Editing an antibody Fv against the toxin RelE

The target was the addiction module toxin RelE from Burkholderia: MAIKSIRRKARFQKEYDGLTDELRGQVDDALRDLMSDPIPAGRRFHSLNGFKNPKIYTIDVTSNKAYKISVEIDGTCATLRRVATHREIDRAP

The starting Fv, with VH and VL each numbered sequentially: VH: QVQLQQSGPELVRPGVSVKISCKGSGYTFSNSALHWVKQSHAESLEWIGVIFTKNGNTNYNQKFKDKATMTVDISSSTAYLELARLTSEDSAIYYCARDYIVFMSLDYWGQGTLVTVSS VL: DIVMTQTPKFLLVSAGDKVTITCKASQSIEASITWYQQKPGQSPKLLIYYASKRNTGVPDRFTGSGYGTDFTFTISTVQAEDLAVYFCQQTDNYPLTFGGGTKVEIK

A model of the two together, with the target as the first chain:
């Protein structure tokens, strides 16, 4: 099912607020794509191994894959956990 | 600049359907969601639903699921709201409004379409 | 559905007065609240989003605050042009719901 609603954890909002205007715009584009059916393949949306309670997904933000968003999904509701560098997200999603 | 231009006022009899249009310009239409909002009087706003313009996916307020149908034509950058089997309770101003990306804050609103259902 | 209880319904104030409007959510919406202004004969206009963030071009006299269930919108020094109906809207979960509005008149 396509994502129909988005919530934000406080950490996501803090990290989002700390981005440049350009990078926030790229995050917004990724979130529009998260709401698409299907999500574009270039966003590399996928679940992370080793996370089950809750299950955690990531979606790429930048074309150079430097930034990602980590997401929890419950039904059609996505909760945004973090937006940070690829390295940070892989280490602590 | 960003504009949402709605179709003109409708005066209709009970039992008829009406279809309202909302044309977006000044931005990439497929990169947004459009919401529809009913205003019955000055202090009454009700959310009808949202349509994601890229793929046509919808989420309706349950109150309106049997009343309203939202569609989009990406090629003309136009969204539509169809209201079925109108009664006097459907008389209102209907707005389309642009979503401030996935956060459901409505940053640009159309001018509104007055629908009057007369007996 | 999340009920947004907005008070007061009506304010009659003098230019220069402070206006305070509150919205209470029936459950926590964290900071997912938006405030709109609707001047007579016009469409609503977004003033404040995410509880406290001003939209582009919105004067500093308009502020918002709160977290969880209790939210406040303030006009620090009201001006004649601020005559409008003000609405809160929760943006946390479907269906999106509005407060009942506050009509602000300037005497």
């Amino acid at each position: 099912m396509a994502i129909k609603s988005i919530r934000r954890k406080a950490r996501f909002q803090k990290e989002y607020d700390g981005l440049t205007d350009e990078l926030r715009g790229q995050v917004d584009d990724a979130l529009r794509d998260l709401m698409s059916d299907p999500i574009p393949a270039g966003r590399r949306f996928h679940s992370l191994n080793g996370f089950k309670n809750p299950k955690i997904y990531t979606i790429d933000v930048t074309s150079n894959k430097a930034y990602k968003i980590s997401v929890e999904i419950d039904g059609t509701c996505a909760t945004l956990r973090r937006v940070a560098t690829h390295r940070e997200i892989d280490r602590a999603p | 600049q960003v504009q949402l231009q709605q179709s003109g006022p409708e005066l209709v009899r009970p039992g008829v359907s009406v279809k309202i249009s909302c044309k977006g310009s000044g931005y990439t239409f497929s990169n947004s969601a459009l919401h529809w909002v009913k205003q019955s009087h000055a202090e009454s706003l009700e959310w009808i639903g949202v349509i994601f313009t890229k793929n046509g996916n919808t989420n309706y307020n349950q109150k309106f699921k049997d009343k309203a149908t939202m569609t989009v034509d990406i090629s003309s950058s136009t969204a539509y709201l169809e209201l079925a089997r109108l009664t006097s309770e459907d008389s209102a101003i209907y707005y389309c409004a642009r979503d401030y990306i996935v956060f459901m804050s409505l940053d640009y609103w159309g001018q509104g379409t007055l629908v009057t259902v007369s007996s | 559905d999340i009920v947004m209880t907005q008070t007061p319904k009506f304010l009659l104030v003098s230019a220069g007065d402070k206006v305070t409007i509150t919205c209470k959510a029936s459950q926590s919406i964290e900071a997912s609240i938006t405030w709109y202004q609707q001047k007579p004969g016009q469409s609503p206009k977004l003033l404040i989003y995410y509880a406290s963030k001003r939209n582009t071009g919105v004067p500093d006299r308009f502020t918002g605050s709160g977290y969880g269930t209790d939210f406040t919108f303030t006009i620090s020094t009201v001006q004649a042009e601020d005559l409008a109906v003000y609405f809160c809207q929760q943006t946390d979960n479907y269906p999106l719901t509005f407060g009942g509005g506050t009509k602000v008149e300037i005497k």

All structures and binding effects here were computed rather than measured, and may be mistaken.

Design 1. The edit VL Ser32Lys replaced a small CDR-L1 residue that only grazed target Arg8. The design ranked worse than the starting Fv, which remained the reference. No reliable binding pose emerged, so the lysine's contacts were unknown. A long, positive side chain beside an arginine may have caused crowding, repulsion or both.

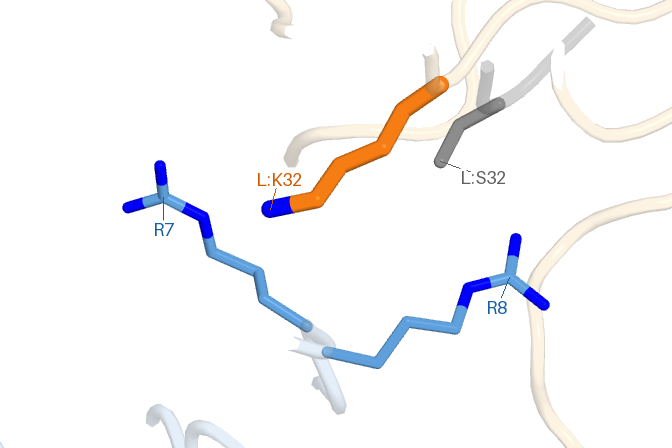
VL Ser32Lys near target Arg7 and Arg8, with the old side chain in gray, the new one in orange and target residues in blue. Only one of the repeated predictions is pictured each time, with dashes for its possible hydrogen bonds; the description keeps to bonds found in a majority of the models.

Design 2. In CDR-L3, VL Asp92Leu removed an aspartate that formed a salt bridge with target Arg7. This design ranked better and became the reference. The leucine lay against Arg7, and its backbone hydrogen-bonded to the backbone of target Ile6, part of a strand. Arginine has a hydrocarbon stem beneath its charged tip, and covering that stem while pairing with the strand was probably worth more than the salt bridge.

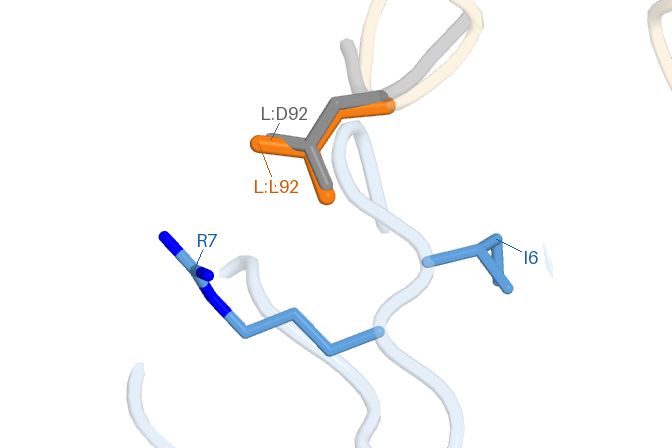
VL Asp92Leu with target Ile6 and Arg7, the old binder laid onto the new pose.

Design 3. VH Ser32Tyr put a large ring in CDR-H1, where serine had made only slight contact with target Arg32. The result ranked far worse, and the edit was dropped. Tyrosine made little more contact than serine had, while the VH Asp99 salt bridge with target Arg32 and the VL Leu92 backbone bond with target Ile6 both disappeared. The added bulk seemed to have disturbed the fit well beyond its own position.

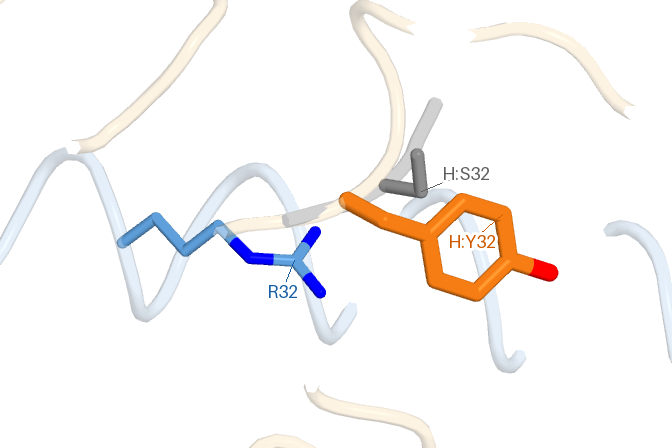
VH Ser32Tyr beside target Arg32.

Design 4. VH Phe103Lys changed a CDR-H3 ring that rested on target Ile6, Asp28 and Leu31. It ranked far worse than the reference, and the complex could not be modelled with confidence. Although lysine might in principle have paired with Asp28, isoleucine and leucine offer a charge no partner. The likely cost was the loss of a broad hydrophobic contact spanning the target's strand and helix.

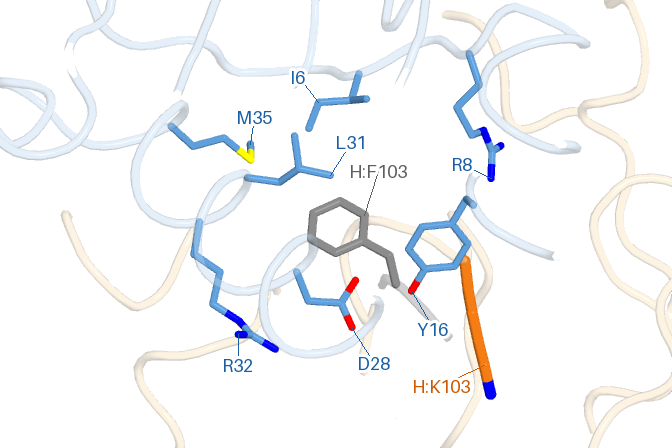
VH Phe103Lys among target Ile6, Arg8, Asp28, Leu31, Arg32 and Met35.

Design 5. VL Glu30Ser shortened a CDR-L1 side chain that both lay along target Arg7 and formed a salt bridge with it. The design ranked worse and was set aside. Serine scarcely reached Arg7, and a new contact between VH Phe103 and target Arg32 did not compensate. Glutamate apparently suited this position through its length and negative charge, though an edit that removed both could not separate them.

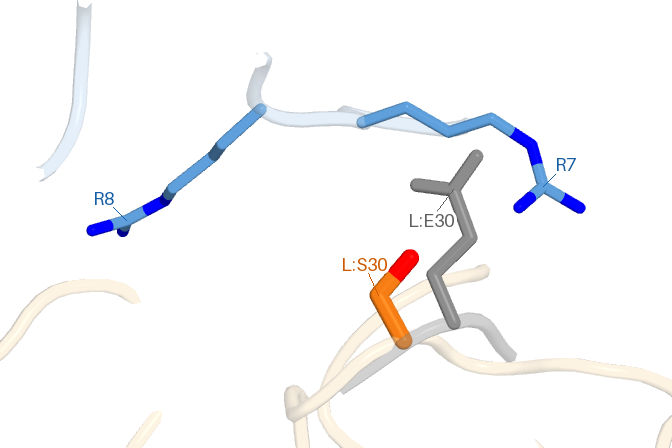
VL Glu30Ser near target Arg7 and Arg8.

Design 6. VH Phe52Trp enlarged a CDR-H2 ring that sat against target Arg32. This ranked far worse, leaving the reference unchanged. Tryptophan touched target Met35 as well as Arg32, but VH Asp99 lost its salt bridge and backbone hydrogen bond to Arg32, and VL Tyr94 lost its backbone pairing with target Lys4. The larger ring probably gained its extra contact by pushing the partners out of alignment.

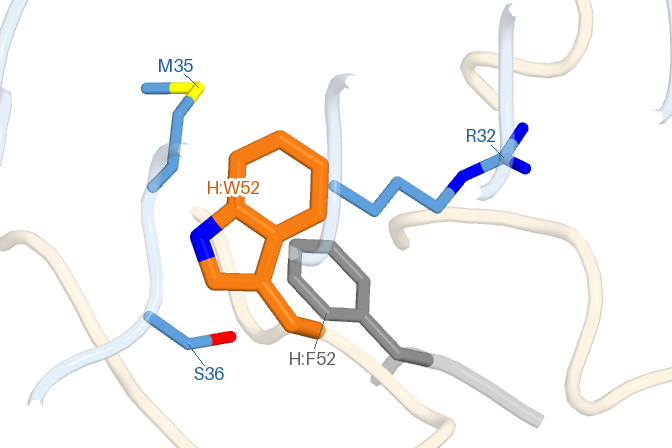
VH Phe52Trp with target Arg32, Met35 and Ser36.

Design 7. VL Thr91Val exchanged a hydroxyl for a methyl group at a CDR-L3 position with no consistent target contact. The design ranked about the same, and threonine was kept. Valine made no lasting contact either, and the similar shapes of the two residues may explain the tolerance. Backbone hydrogen bonds appeared from VH Asn31 to target Arg32 and from VH Phe103 to target Asp28, without improving the ranking.

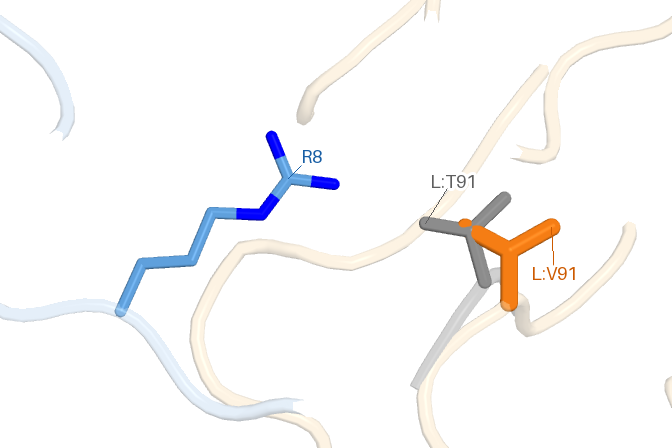
VL Thr91Val near target Arg8.

Design 8. VL Tyr94Arg altered a CDR-L3 residue that paired backbone to backbone with target Lys4 and leaned on target Met35. The edit ranked worse and was not kept. Arginine touched Lys4, but the backbone bond and the Met35 contact were gone. An aromatic ring is a good partner for methionine and may have held the loop in place, whereas arginine brought a positive charge close to a lysine.

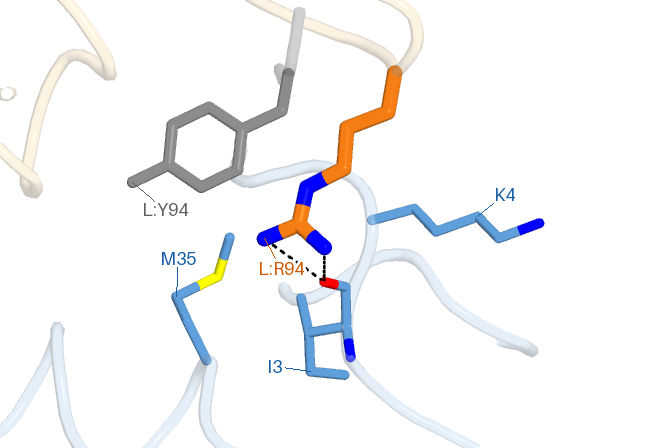
VL Tyr94Arg with target Ile3, Lys4 and Met35.

Design 9. VH Asp99Tyr replaced a CDR-H3 aspartate that held target Arg32 through a salt bridge and a backbone hydrogen bond, while lying near the like charge of target Asp28. The design ranked far worse and was discarded. Its pose was too uncertain to interpret. Any relief from repulsion by Asp28 was presumably outweighed by losing the salt bridge or by having to accommodate a bulky ring.

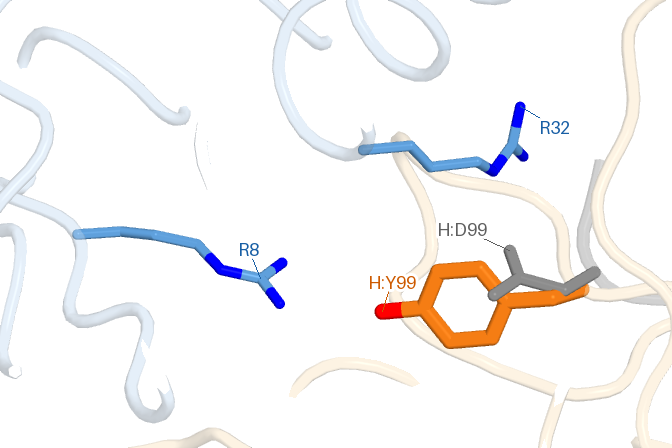
VH Asp99Tyr near target Arg8 and Arg32, the variant laid onto the earlier design's pose.

Design 10. VL Leu92Asn changed the leucine that lay against target Arg7 and shared a backbone hydrogen bond with target Ile6. Against the reference it ranked far worse, so leucine stayed. No dependable pose was found. Asparagine is close to leucine in size but polar, which suggested that leucine's hydrophobic character mattered here.

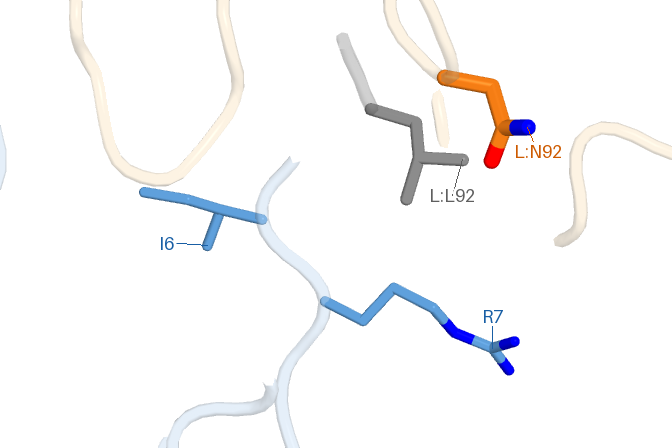
VL Leu92Asn beside target Ile6 and Arg7.

Design 11. VL Leu92His placed a polar ring at the same position, where leucine met target Ile6 and Arg7. It also ranked far worse and was dropped. Histidine lay against Arg7 and hydrogen-bonded to it, but the backbone bond with Ile6 was absent. Aspartate, asparagine and histidine had all ranked below leucine, consistent with a nonpolar side chain helping the loop settle against the target strand.

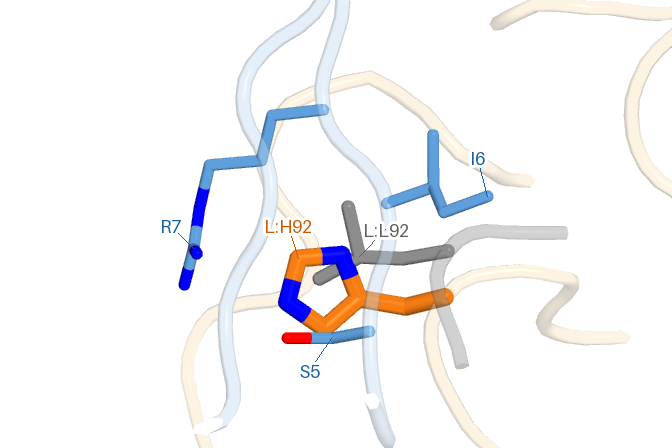
VL Leu92His with target Ser5, Ile6 and Arg7.

Design 12. VH Tyr100Trp enlarged a CDR-H3 residue that brushed target Asp28 and Arg32. The ranking was essentially unchanged, and the reference kept its tyrosine. Tryptophan only skimmed target Gly25 and Asp28. VH Asn31 and VH Ile101 gained backbone hydrogen bonds to target Arg32 and Asp28 respectively, and VH Phe103 reached target Met35, while VH Asp99 lost its backbone bond to Arg32. These shifts may have cancelled out, with the ring itself contributing little.

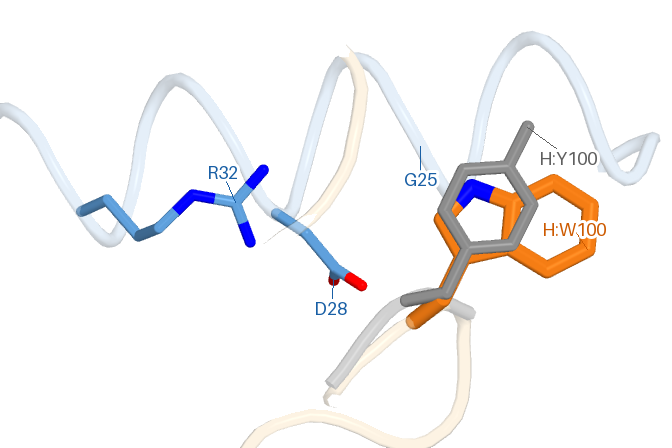
VH Tyr100Trp near target Gly25, Asp28 and Arg32.

Design 13. VH Asn57Ser trimmed a CDR-H2 residue that was only marginally in contact with target Ser36. The design ranked far better and became the reference, with VL Leu92 carried along. Serine nestled against Ser36 and hydrogen-bonded to the backbone of target Asp37. Elsewhere, VH Tyr100 gained a backbone hydrogen bond to target Arg32, and VH Phe103 extended its contacts to target Arg32 and Met35. The shorter side chain probably let VH sit closer to this target loop and the preceding helix.

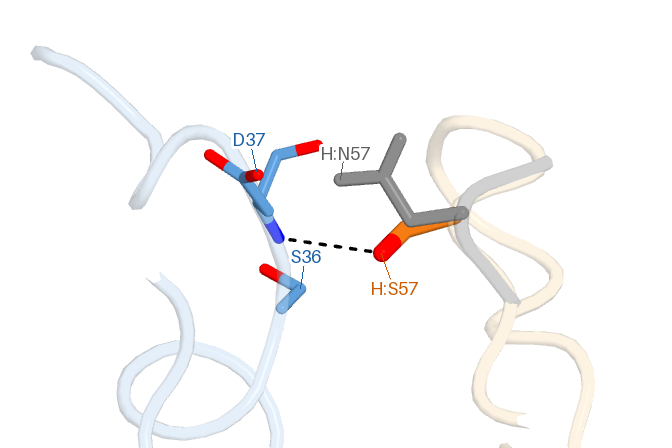
VH Asn57Ser with target Ser36 and Asp37, the old binder laid onto the new pose.

Design 14. VL Asn93Ile swapped a polar CDR-L3 residue resting on target Ser5 for a hydrophobic one. It ranked better and was adopted as the reference. Isoleucine rested on the same serine, while VH Met104 lost contact with target Met35 and VL Ser28 lost a backbone hydrogen bond to target Arg7. The contacts did not explain the gain. One possibility was that isoleucine, being beta-branched, favored an extended backbone alongside the target strand.

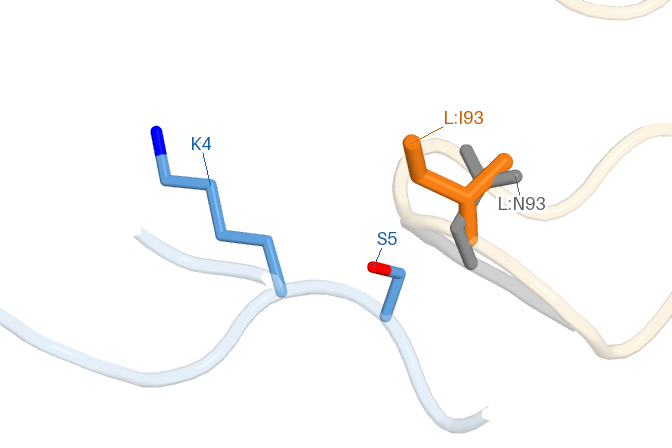
VL Asn93Ile beside target Lys4 and Ser5.

Design 15. VH Ile101Gly removed a CDR-H3 side chain that lightly touched target Asp28. This design ranked far worse, and isoleucine was retained. Glycine made only faint contact with target Asp28 and Arg32. VH Val102 gained contacts with target Leu31 and Arg32, and VH Phe103 with target Arg8, but VH Ser57 lost its hold on target Ser36 and Asp37, and the VH Asp99 salt bridge broke. Isoleucine had probably supported the shape of the loop, which flexible glycine allowed to rearrange.

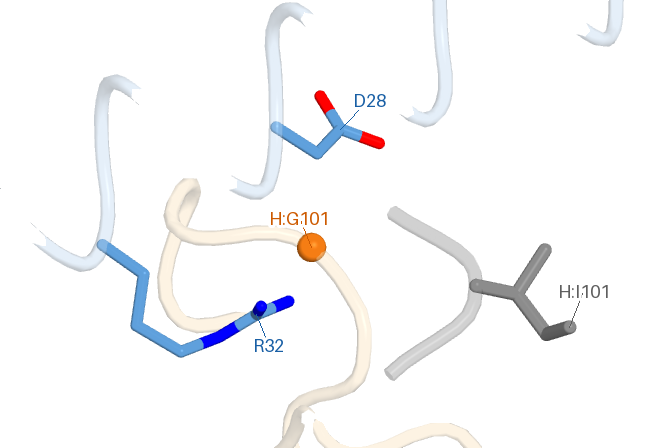
VH Ile101Gly near target Asp28 and Arg32, the old binder laid onto the new pose.

The best overall was design 14, which carried VH Asn57Ser + VL Asp92Leu + VL Asn93Ile. It ranked far better than the starting Fv, and its interface was predicted with confidence.

Its sequence was: VH: QVQLQQSGPELVRPGVSVKISCKGSGYTFSNSALHWVKQSHAESLEWIGVIFTKNGSTNYNQKFKDKATMTVDISSSTAYLELARLTSEDSAIYYCARDYIVFMSLDYWGQGTLVTVSS VL: DIVMTQTPKFLLVSAGDKVTITCKASQSIEASITWYQQKPGQSPKLLIYYASKRNTGVPDRFTGSGYGTDFTFTISTVQAEDLAVYFCQQTLIYPLTFGGGTKVEIK

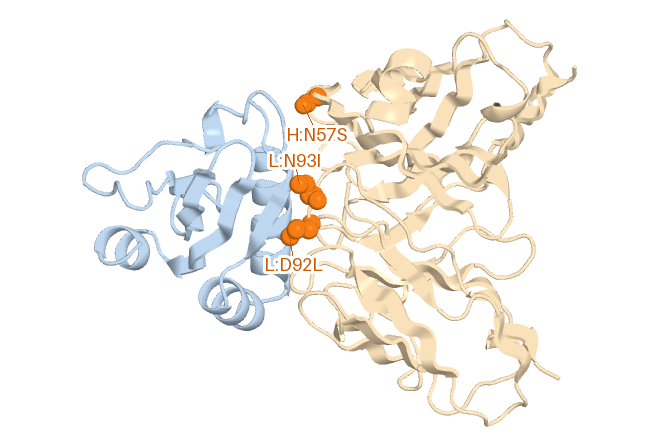
The final complex, with the target in pale blue, the binder in pale orange and the side chains that differ from the start as orange spheres.

On the target's helix and following loop, the predictions favored an aromatic ring at VH Phe103 over target Ile6, Leu31 and Met35, and an acidic partner for target Arg32 at VH Asp99. They preferred the smaller ring of VH Phe52 to tryptophan, and a short hydrogen-bonding side chain, VH Ser57, against target Ser36 and Asp37.

Along the target's strand, they favored hydrophobic VL Leu92 and VL Ile93, aromatic VL Tyr94, and backbone pairing with target Ile6 and Lys4, with VL Glu30 supplying the negative charge for target Arg7. The final model also had salt bridges from VH Lys54 to target Asp33 and from VL Lys53 to target Asp17, and hydrogen bonds from VL Tyr50 to target Gln13 and from VH Asn55 to the backbone of target Pro38. Those positions were never edited, so their importance was untested.

The predictions argued against bulky replacements at VH 32, 52 and 99, positive charges at VH 103, VL 32 and VL 94, polar residues at VL 92, and glycine at VH 101. They favored edits that improved the local fit while preserving the Arg32 salt bridge and the backbone pairing along the target strand.